The target was a CENP-V/GFA domain-containing protein from Vibrio.

Target sequence: MANTGKCLCGNVSLTVESVTGEVLACHCQSCRRWASGAFMPFNAGESIALDGVDSIKIHQSSDHGERAFCSNCGSSLYFFYKPDSTYMVSTGLFEDTSSFSLTKQIFTEEKPSFYELS

Starting minibinder sequence: NNKIERLIEILERYAKDISDKEVKKIIKEVIKLFEKGSSSEEVIKVLKKNIRKLKRKMKKSSDSKEILILRSIINLKKFLIKLIEKAQ

A model of the two together, with the target as the first chain:
Amino acid sequence: MANTGKCLCGNVSLTVESVTGEVLACHCQSCRRWASGAFMPFNAGESIALDGVDSIKIHQSSDHGERAFCSNCGSSLYFFYKPDSTYMVSTGLFEDTSSFSLTKQIFTEEKPSFYELS
Amino acid sequence: NNKIERLIEILERYAKDISDKEVKKIIKEVIKLFEKGSSSEEVIKVLKKNIRKLKRKMKKSSDSKEILILRSIINLKKFLIKLIEKAQ
């Protein structure tokens, strides 16, 4: 599958049917604590396929949001928005990033001044 | 036909790279249905029926690990439906 990403240790892989290539950068403090920088996912909708679920741990980030990560290596996997079952998948899981384009930045009022994304 | 044979080929390639035995089993069961002559529509119907049963089970669960597993299986079956629809 051309659209498969893996965590750092390889225990978890995540496959998506299609990728729009539109990447979002979230600058909120929760995302920065989690990702050590902006969290930069793409919207995979509902249809993702996981391999290695035994190595996935979930942090209930809020009533509506879950942050999934690899229990072995700590890699951020996705943010899951419960109300519409949307998977915001970490672009960092994917080796081939040639189709990815940063198209949106959110919570820019929370962005620290030491970095810029153009 | 050629579309079904190509779909089986894609599914076999995907299953080859899977380490999780339950995920691999689900993919192989779909391949088997096609090999026995099921149409894409019939396989999609089976997958959708399975999804409904899993969703009901997930709603009754209070175990977060069980919910994660059930959700992952539901999502795998949704992924397979989209692959089948795209191949038509």

Nothing was measured in a laboratory; every structure and outcome here was predicted by computer.

Round 1 tested S19G in a binder loop, where serine hydrogen-bonded to target D51 through both its side chain and its backbone. With S19G included, the binder was predicted to fall far short of the starting design. It could no longer be placed reliably on the target. Losing the hydroxyl and loosening the loop may both have contributed, and the mutation was dropped.

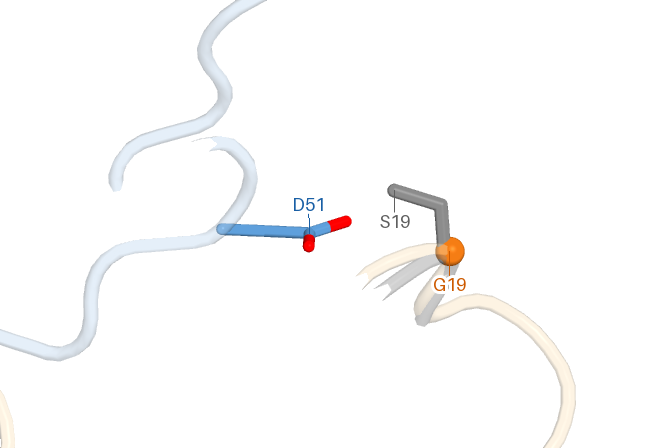
Binder mutation S19G is shown beside target D51, with the old side chain in gray, the new residue in orange and the target in blue. These views use one predicted model apiece and draw its polar contacts as dashes; the text counts only contacts that most of the models share.

Round 2 introduced R71Y in binder helix 4. The arginine formed a salt bridge with target E66 and rested against target F80. The variant performed far worse in the predictions than the best design so far, still the starting sequence. Its binding position was uncertain, plausibly because a neutral ring could not replace a flexible, positively charged partner for the glutamate.

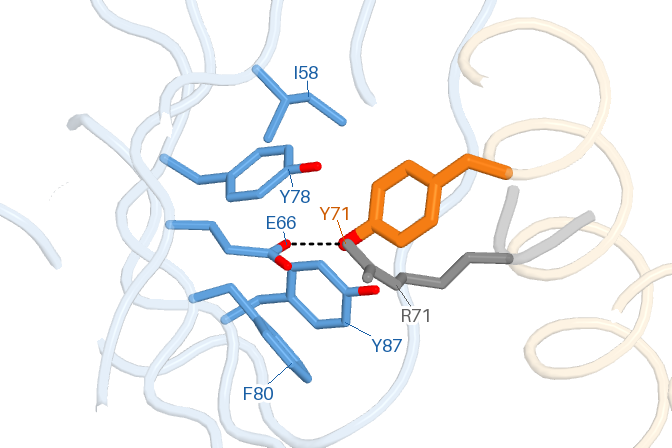
Binder mutation R71Y is shown with target I58, E66, Y78, F80 and Y87.

Round 3 combined D20M/S72I. Binder D20, in the loop, made a backbone hydrogen bond to target D51 despite their like charges, while binder S72, in helix 4, only grazed target L50 and V53. The predicted effect on binding was negative.

The methionine kept the backbone bond and packed against target D51 and V53, and the isoleucine met target L50 and V53. Binder K65 also gained a salt bridge to target D54. Farther along helix 4, however, binder R71 lost its packing with target F80, binder K78 its salt bridge to target E46, and binder K82 its hydrogen bond to target S47. The added bulk may have shifted the helix, trading contacts at one end for those at the other.

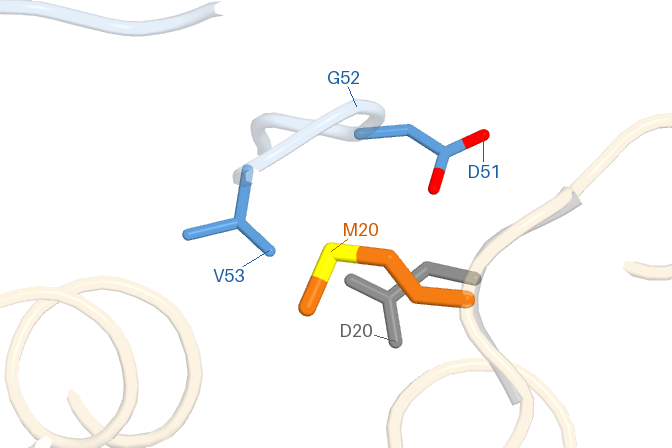
Binder mutation D20M is shown with target D51, G52 and V53.

Round 4 made L68N in binder helix 4, where leucine nestled among target V53, I56 and I58. With asparagine there, the binder was expected to underperform the best design so far by a wide margin. No dependable arrangement of the complex emerged. A polar amide probably suited this hydrophobic patch poorly, since it would have to shed water without finding good hydrogen-bonding partners.

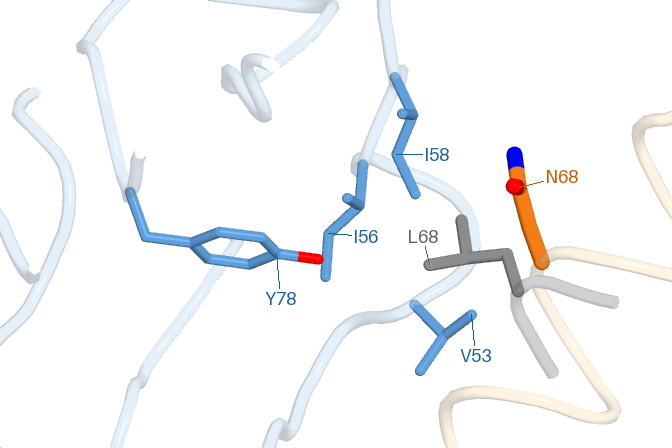
Binder mutation L68N is shown with target V53, I56, I58 and Y78.

Round 5 paired F79E/K86Q in binder helix 4. The phenylalanine lay across target M1, T15, V16, E17 and A49, and the lysine formed a salt bridge with target E17. Against the target, the modelled variant did far worse than the best design so far, and its placement was unreliable. The pair removed a broad aromatic contact and made the surface facing an acidic residue more negative. Either change could have been responsible.

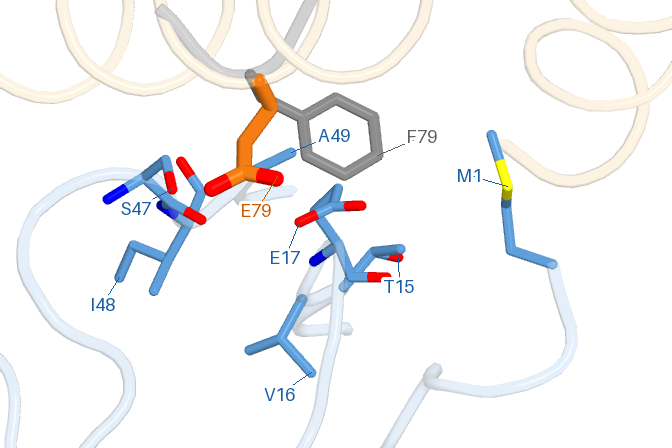
Binder mutation F79E is laid onto the earlier design's pose, with target M1, T15, V16, E17, S47, I48 and A49.

Round 6 tested I10L/N75V. Binder I10, in helix 1, brushed target M1, while binder N75, in helix 4, packed against target Y87 and hydrogen-bonded to it. The computed effect on binding was strongly negative, and the new contacts could not be assigned. Valine's inability to make that hydrogen bond offered a likely reason, although neither mutation was tested alone.

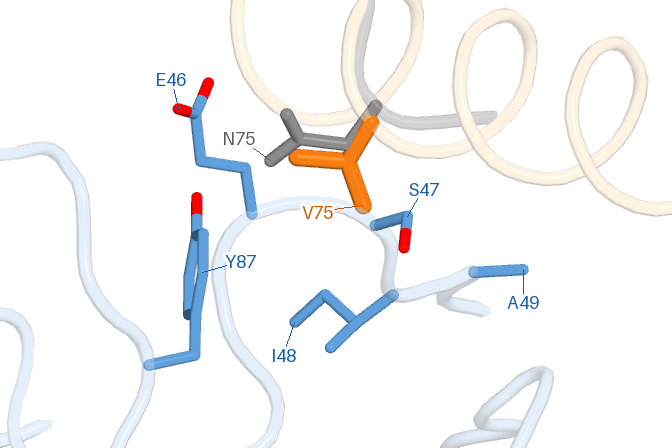
Binder mutation N75V is laid onto the earlier design's pose, with target E46, S47, I48, A49 and Y87.

Round 7 introduced L76F in binder helix 4, where leucine lightly touched target I48 and A49. Carrying L76F, the binder was predicted to bind less well than the best design so far. It had no well-defined position on the target. The larger, rigid ring may have lacked room beside the target strand.

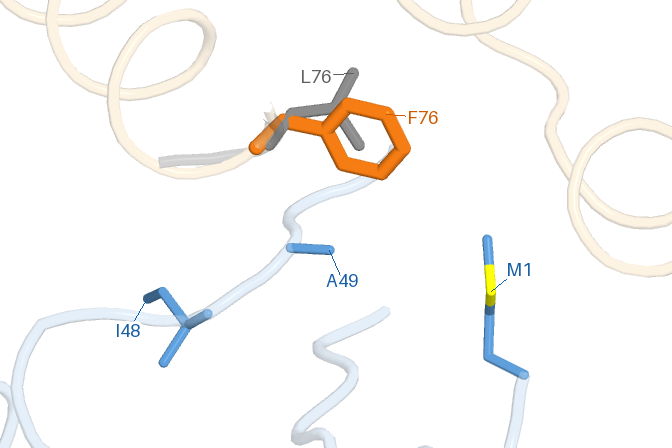
Binder mutation L76F is shown with target M1, I48 and A49.

Round 8 combined D20E/K65V. The binder's loop aspartate bonded through its backbone to target D51, and its helix 4 lysine hydrogen-bonded to the backbone of target V53. The variant performed much worse in the predictions than the best design so far, yielding no trustworthy complex. Glutamate preserved the negative charge while valine removed a hydrogen-bond donor, but their contributions could not be separated.

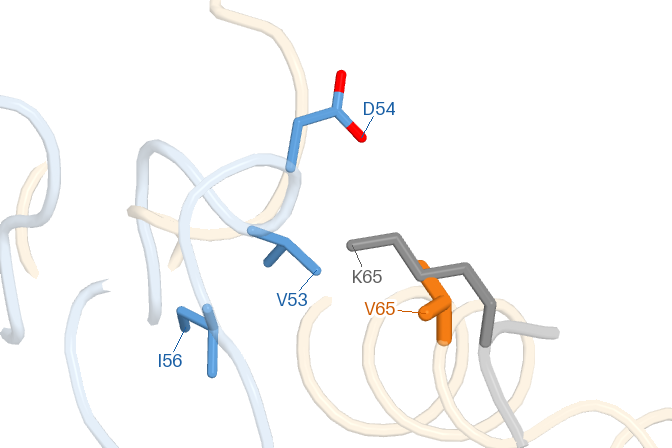
Binder mutation K65V is laid onto the earlier design's pose, with target V53, D54 and I56.

Round 9 made I18A/D20M in the binder loop. Both original residues met target D51, the isoleucine by packing and the aspartate through its backbone. The predicted effect was a large loss of binding, with no settled placement. Because D20M had been compatible with a defined complex in round 3, suspicion fell on the small alanine, though the different partner mutations prevented a firm conclusion.

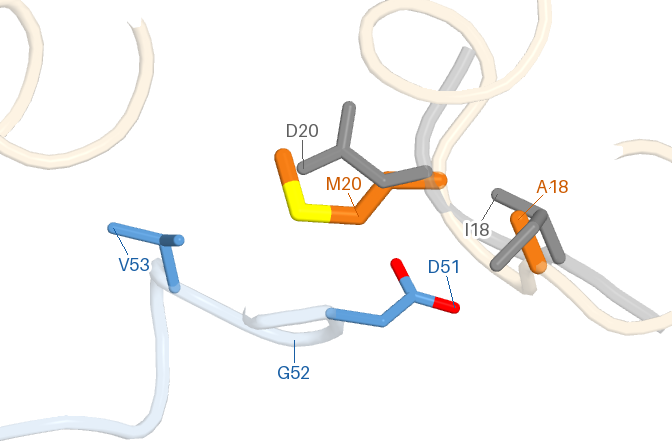
Binder mutations I18A/D20M are shown with target D51, G52 and V53.

Round 10 tested S19R, replacing the binder's loop serine that hydrogen-bonded to target D51. With S19R included, the binder was predicted to outbind the best design so far by a wide margin. Arginine kept the backbone bond to target D51 and added a hydrogen bond to the backbone of target G10. Binder K86 gained packing against target E17, while binder K82 lost its hydrogen bond to target S47. The long side chain probably helped by tethering the binder to another target loop. S19R was carried forward.

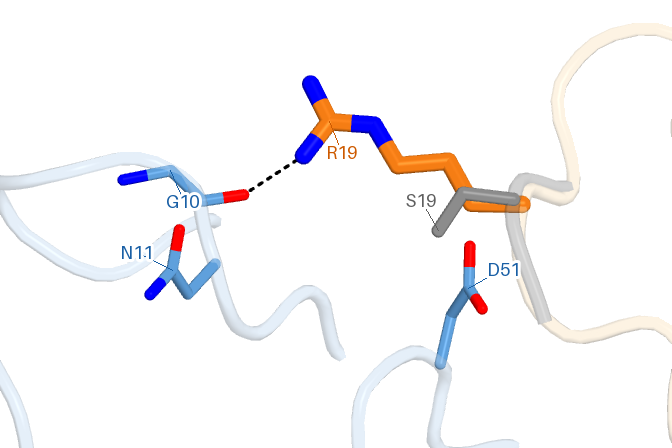
Binder mutation S19R is shown with target G10, N11 and D51.

Round 11 introduced L68M at the binder leucine that contacted target V53, I56 and I58. The modelled variant fared far worse than the best design so far. Of those partners, methionine retained only I58. Binder I10 also lost packing with target M1, and binder R71 lost a hydrogen bond to target Y87. Together with L68N, this suggested that the patch needed leucine's branched shape as well as its hydrophobicity.

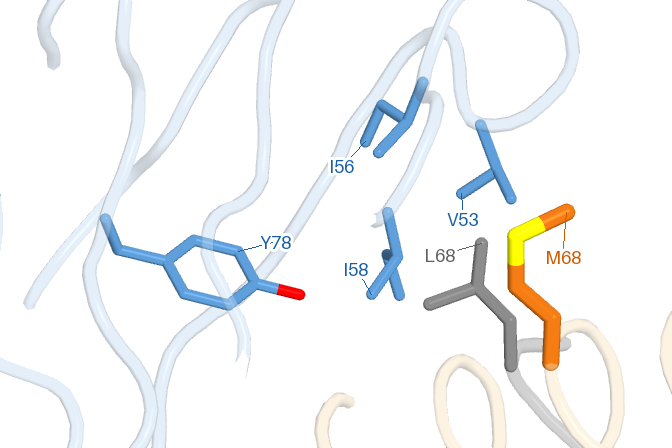
Binder mutation L68M is shown with target V53, I56, I58 and Y78.

Round 12 made R19F at the binder arginine linking target G10 and D51. The computed effect on binding was strongly negative. Phenylalanine kept the backbone bond to target D51 and lay against target D51 and G52, but the bond to target G10 disappeared, as did packing between binder I10 and target M1. Aromatic contact apparently could not compensate for the missing polar link.

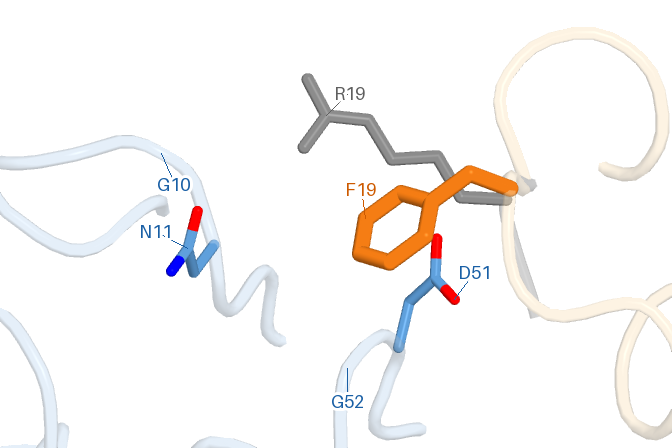
Binder mutation R19F is shown with target G10, N11, D51 and G52.

Round 13 tested V23L in binder helix 2, where valine only skimmed target L50. With this mutation, the binder was expected to fall far behind the best design so far. No reliable binding geometry emerged. The faint original contact did not explain so large a loss, although leucine might have crowded its neighbors.

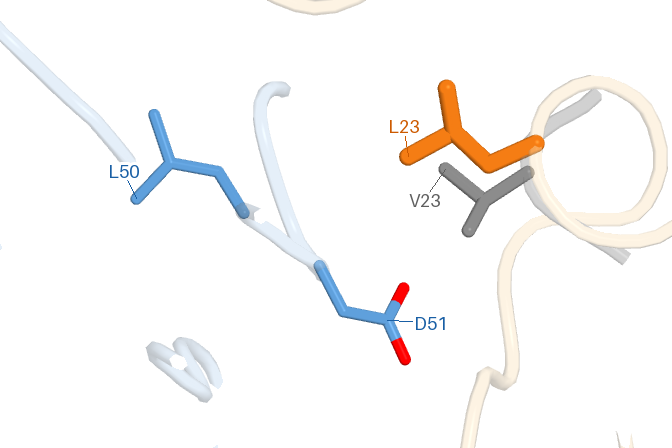
Binder mutation V23L is shown with target L50 and D51.

Round 14 introduced K82H in binder helix 4, where lysine leaned against target S47. The variant performed worse in the predictions than the best design so far. Histidine scarcely reached that serine, and binder I10 and Y14 lost their packing with target M1 and T15, respectively. The stiff ring may have fitted awkwardly and disturbed the seating of helix 1.

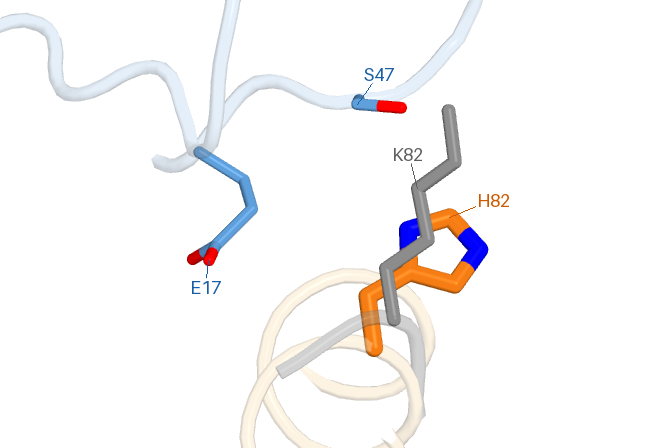
Binder mutation K82H is shown with target E17 and S47.

Round 15 made R19K at the binder arginine that hydrogen-bonded to target G10 and D51. The predicted effect on binding was negative. Lysine preserved both bonds, so the contacts did not account for the difference. Arginine's longer reach and broader hydrogen-bonding group may have offered better geometry.

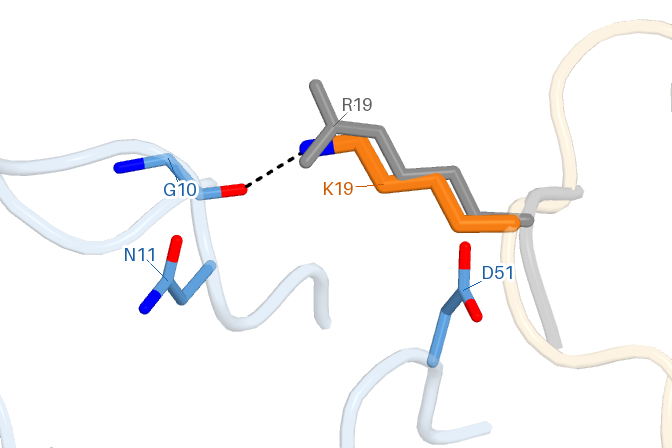
Binder mutation R19K is shown with target G10, N11 and D51.

Round 16 tested K82A, shortening the binder lysine that rested on target S47. With alanine there, the binder was predicted to outbind the best design so far. The alanine only brushed target E17 and S47, but binder L76 gained a backbone-to-backbone hydrogen bond with target I48, and binder F79 gained packing against the same residue. A small side chain, unlike lysine or histidine, probably let helix 4 settle closer to the target strand. K82A was kept alongside S19R.

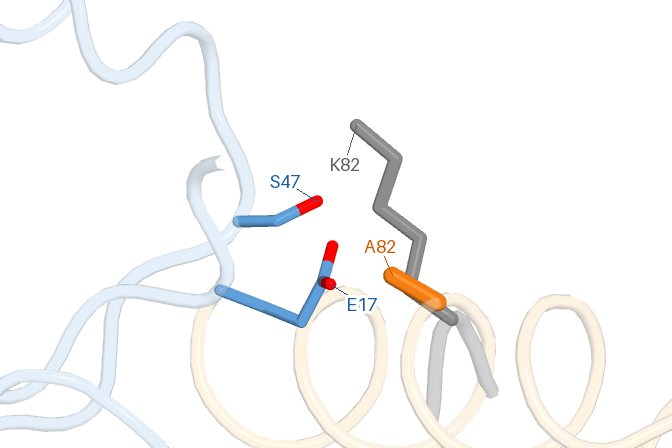
Binder mutation K82A is shown with target E17 and S47.

Round 17 combined V23I/N75Q. Binder V23 grazed target L50, while binder N75 now hydrogen-bonded to target Y87 and the backbone of target E46, and packed against target I48 and Y87. The modelled variant did far worse than the best design so far.

Isoleucine made only faint contact with target L50 and D51, and glutamine retained just the hydrogen bond to target Y87. Binder S72 gained packing with target V53, but binder R71 lost its contacts with target F80 and Y87, and binder Y14 left target A49. The longer amide may have disrupted a closely fitted network, although V23I could also have contributed.

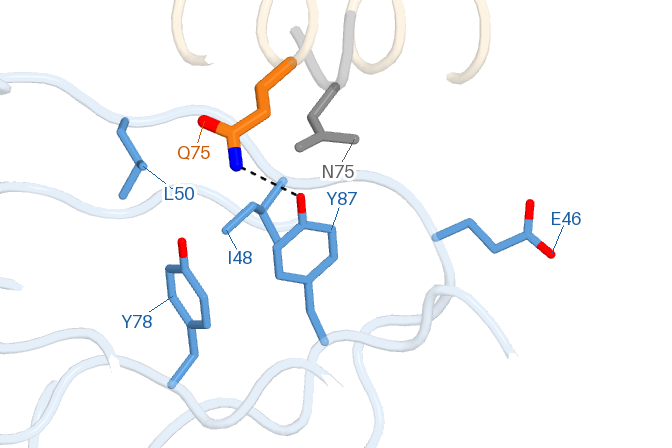
Binder mutation N75Q is shown with target E46, I48, L50, Y78 and Y87.

Round 18 introduced D17N in binder helix 1, where aspartate made marginal contact with target D51. The computed effect on binding was neutral. Asparagine remained just as peripheral, suggesting that the charge here mattered little. The mutation was not retained.

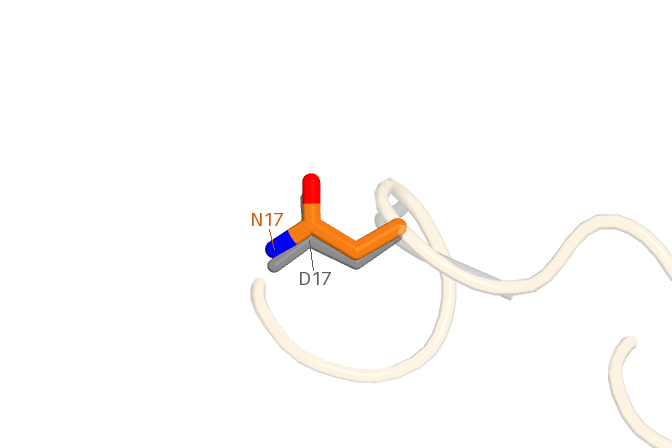
Binder mutation D17N is shown with no target residue close enough to be drawn.

Round 19 paired I18M/E35K. Binder I18, in the loop, packed against target D51, whereas binder E35, in helix 2, had no consistent target contact. With both mutations included, the binder was predicted to outbind the best design so far, and both were kept.

Methionine still lay against target D51, and lysine found no steady partner on the target. Binder Y14 lost packing with target A49, as did binder L83 and K86 with target E17, so the contacts did not explain the gain. A more adaptable loop side chain or a more positive surface might have helped, but neither mutation was isolated.

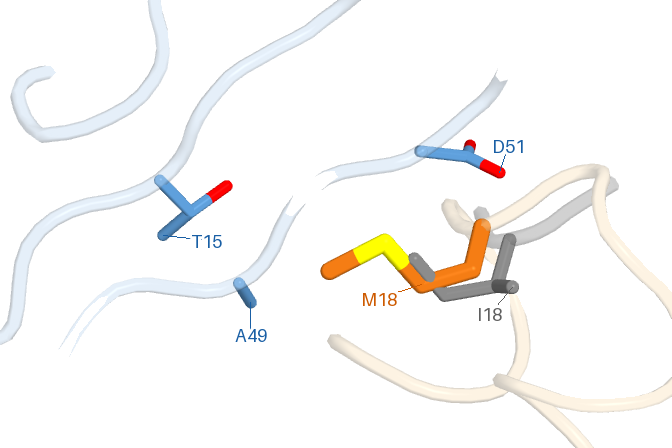
Binder mutation I18M is shown with target T15, A49 and D51.

The best design overall carried I18M/S19R/E35K/K82A. It had a confidently modelled interface and was predicted to bind far better than the starting design.

Final minibinder sequence: NNKIERLIEILERYAKDMRDKEVKKIIKEVIKLFKKGSSSEEVIKVLKKNIRKLKRKMKKSSDSKEILILRSIINLKKFLIALIEKAQ

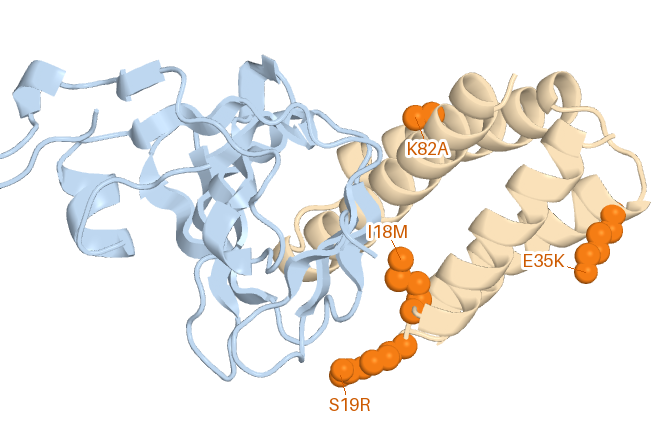
The whole final complex is shown with the target in pale blue, the binder in pale orange and the side chains that differ from the start as orange spheres.

The predictions favored a binder that held this target with helix 4 and a short loop. Along the helix, they preferred branched, hydrophobic L68 against target V53, I56 and I58, and positively charged R71 against target E66, F80 and Y87. Paired mutations gave less direct support for the binder's short amide N75 beside target Y87 and its aromatic F79 across the strands bearing target V16 and A49. Binder K78 and K86 supplied salt bridges to target E46 and E17, while small alanine suited binder position 82.

In the binder loop, the predictions favored arginine at position 19 to reach the backbone of target G10, with backbone hydrogen bonds from binder positions 19 and 20 to target D51. Methionine at binder position 18 was favored in company with E35K. They disfavored extra bulk at binder positions 23 and 76, histidine at 82, and new hydrophobic contacts that came at the expense of established polar ones.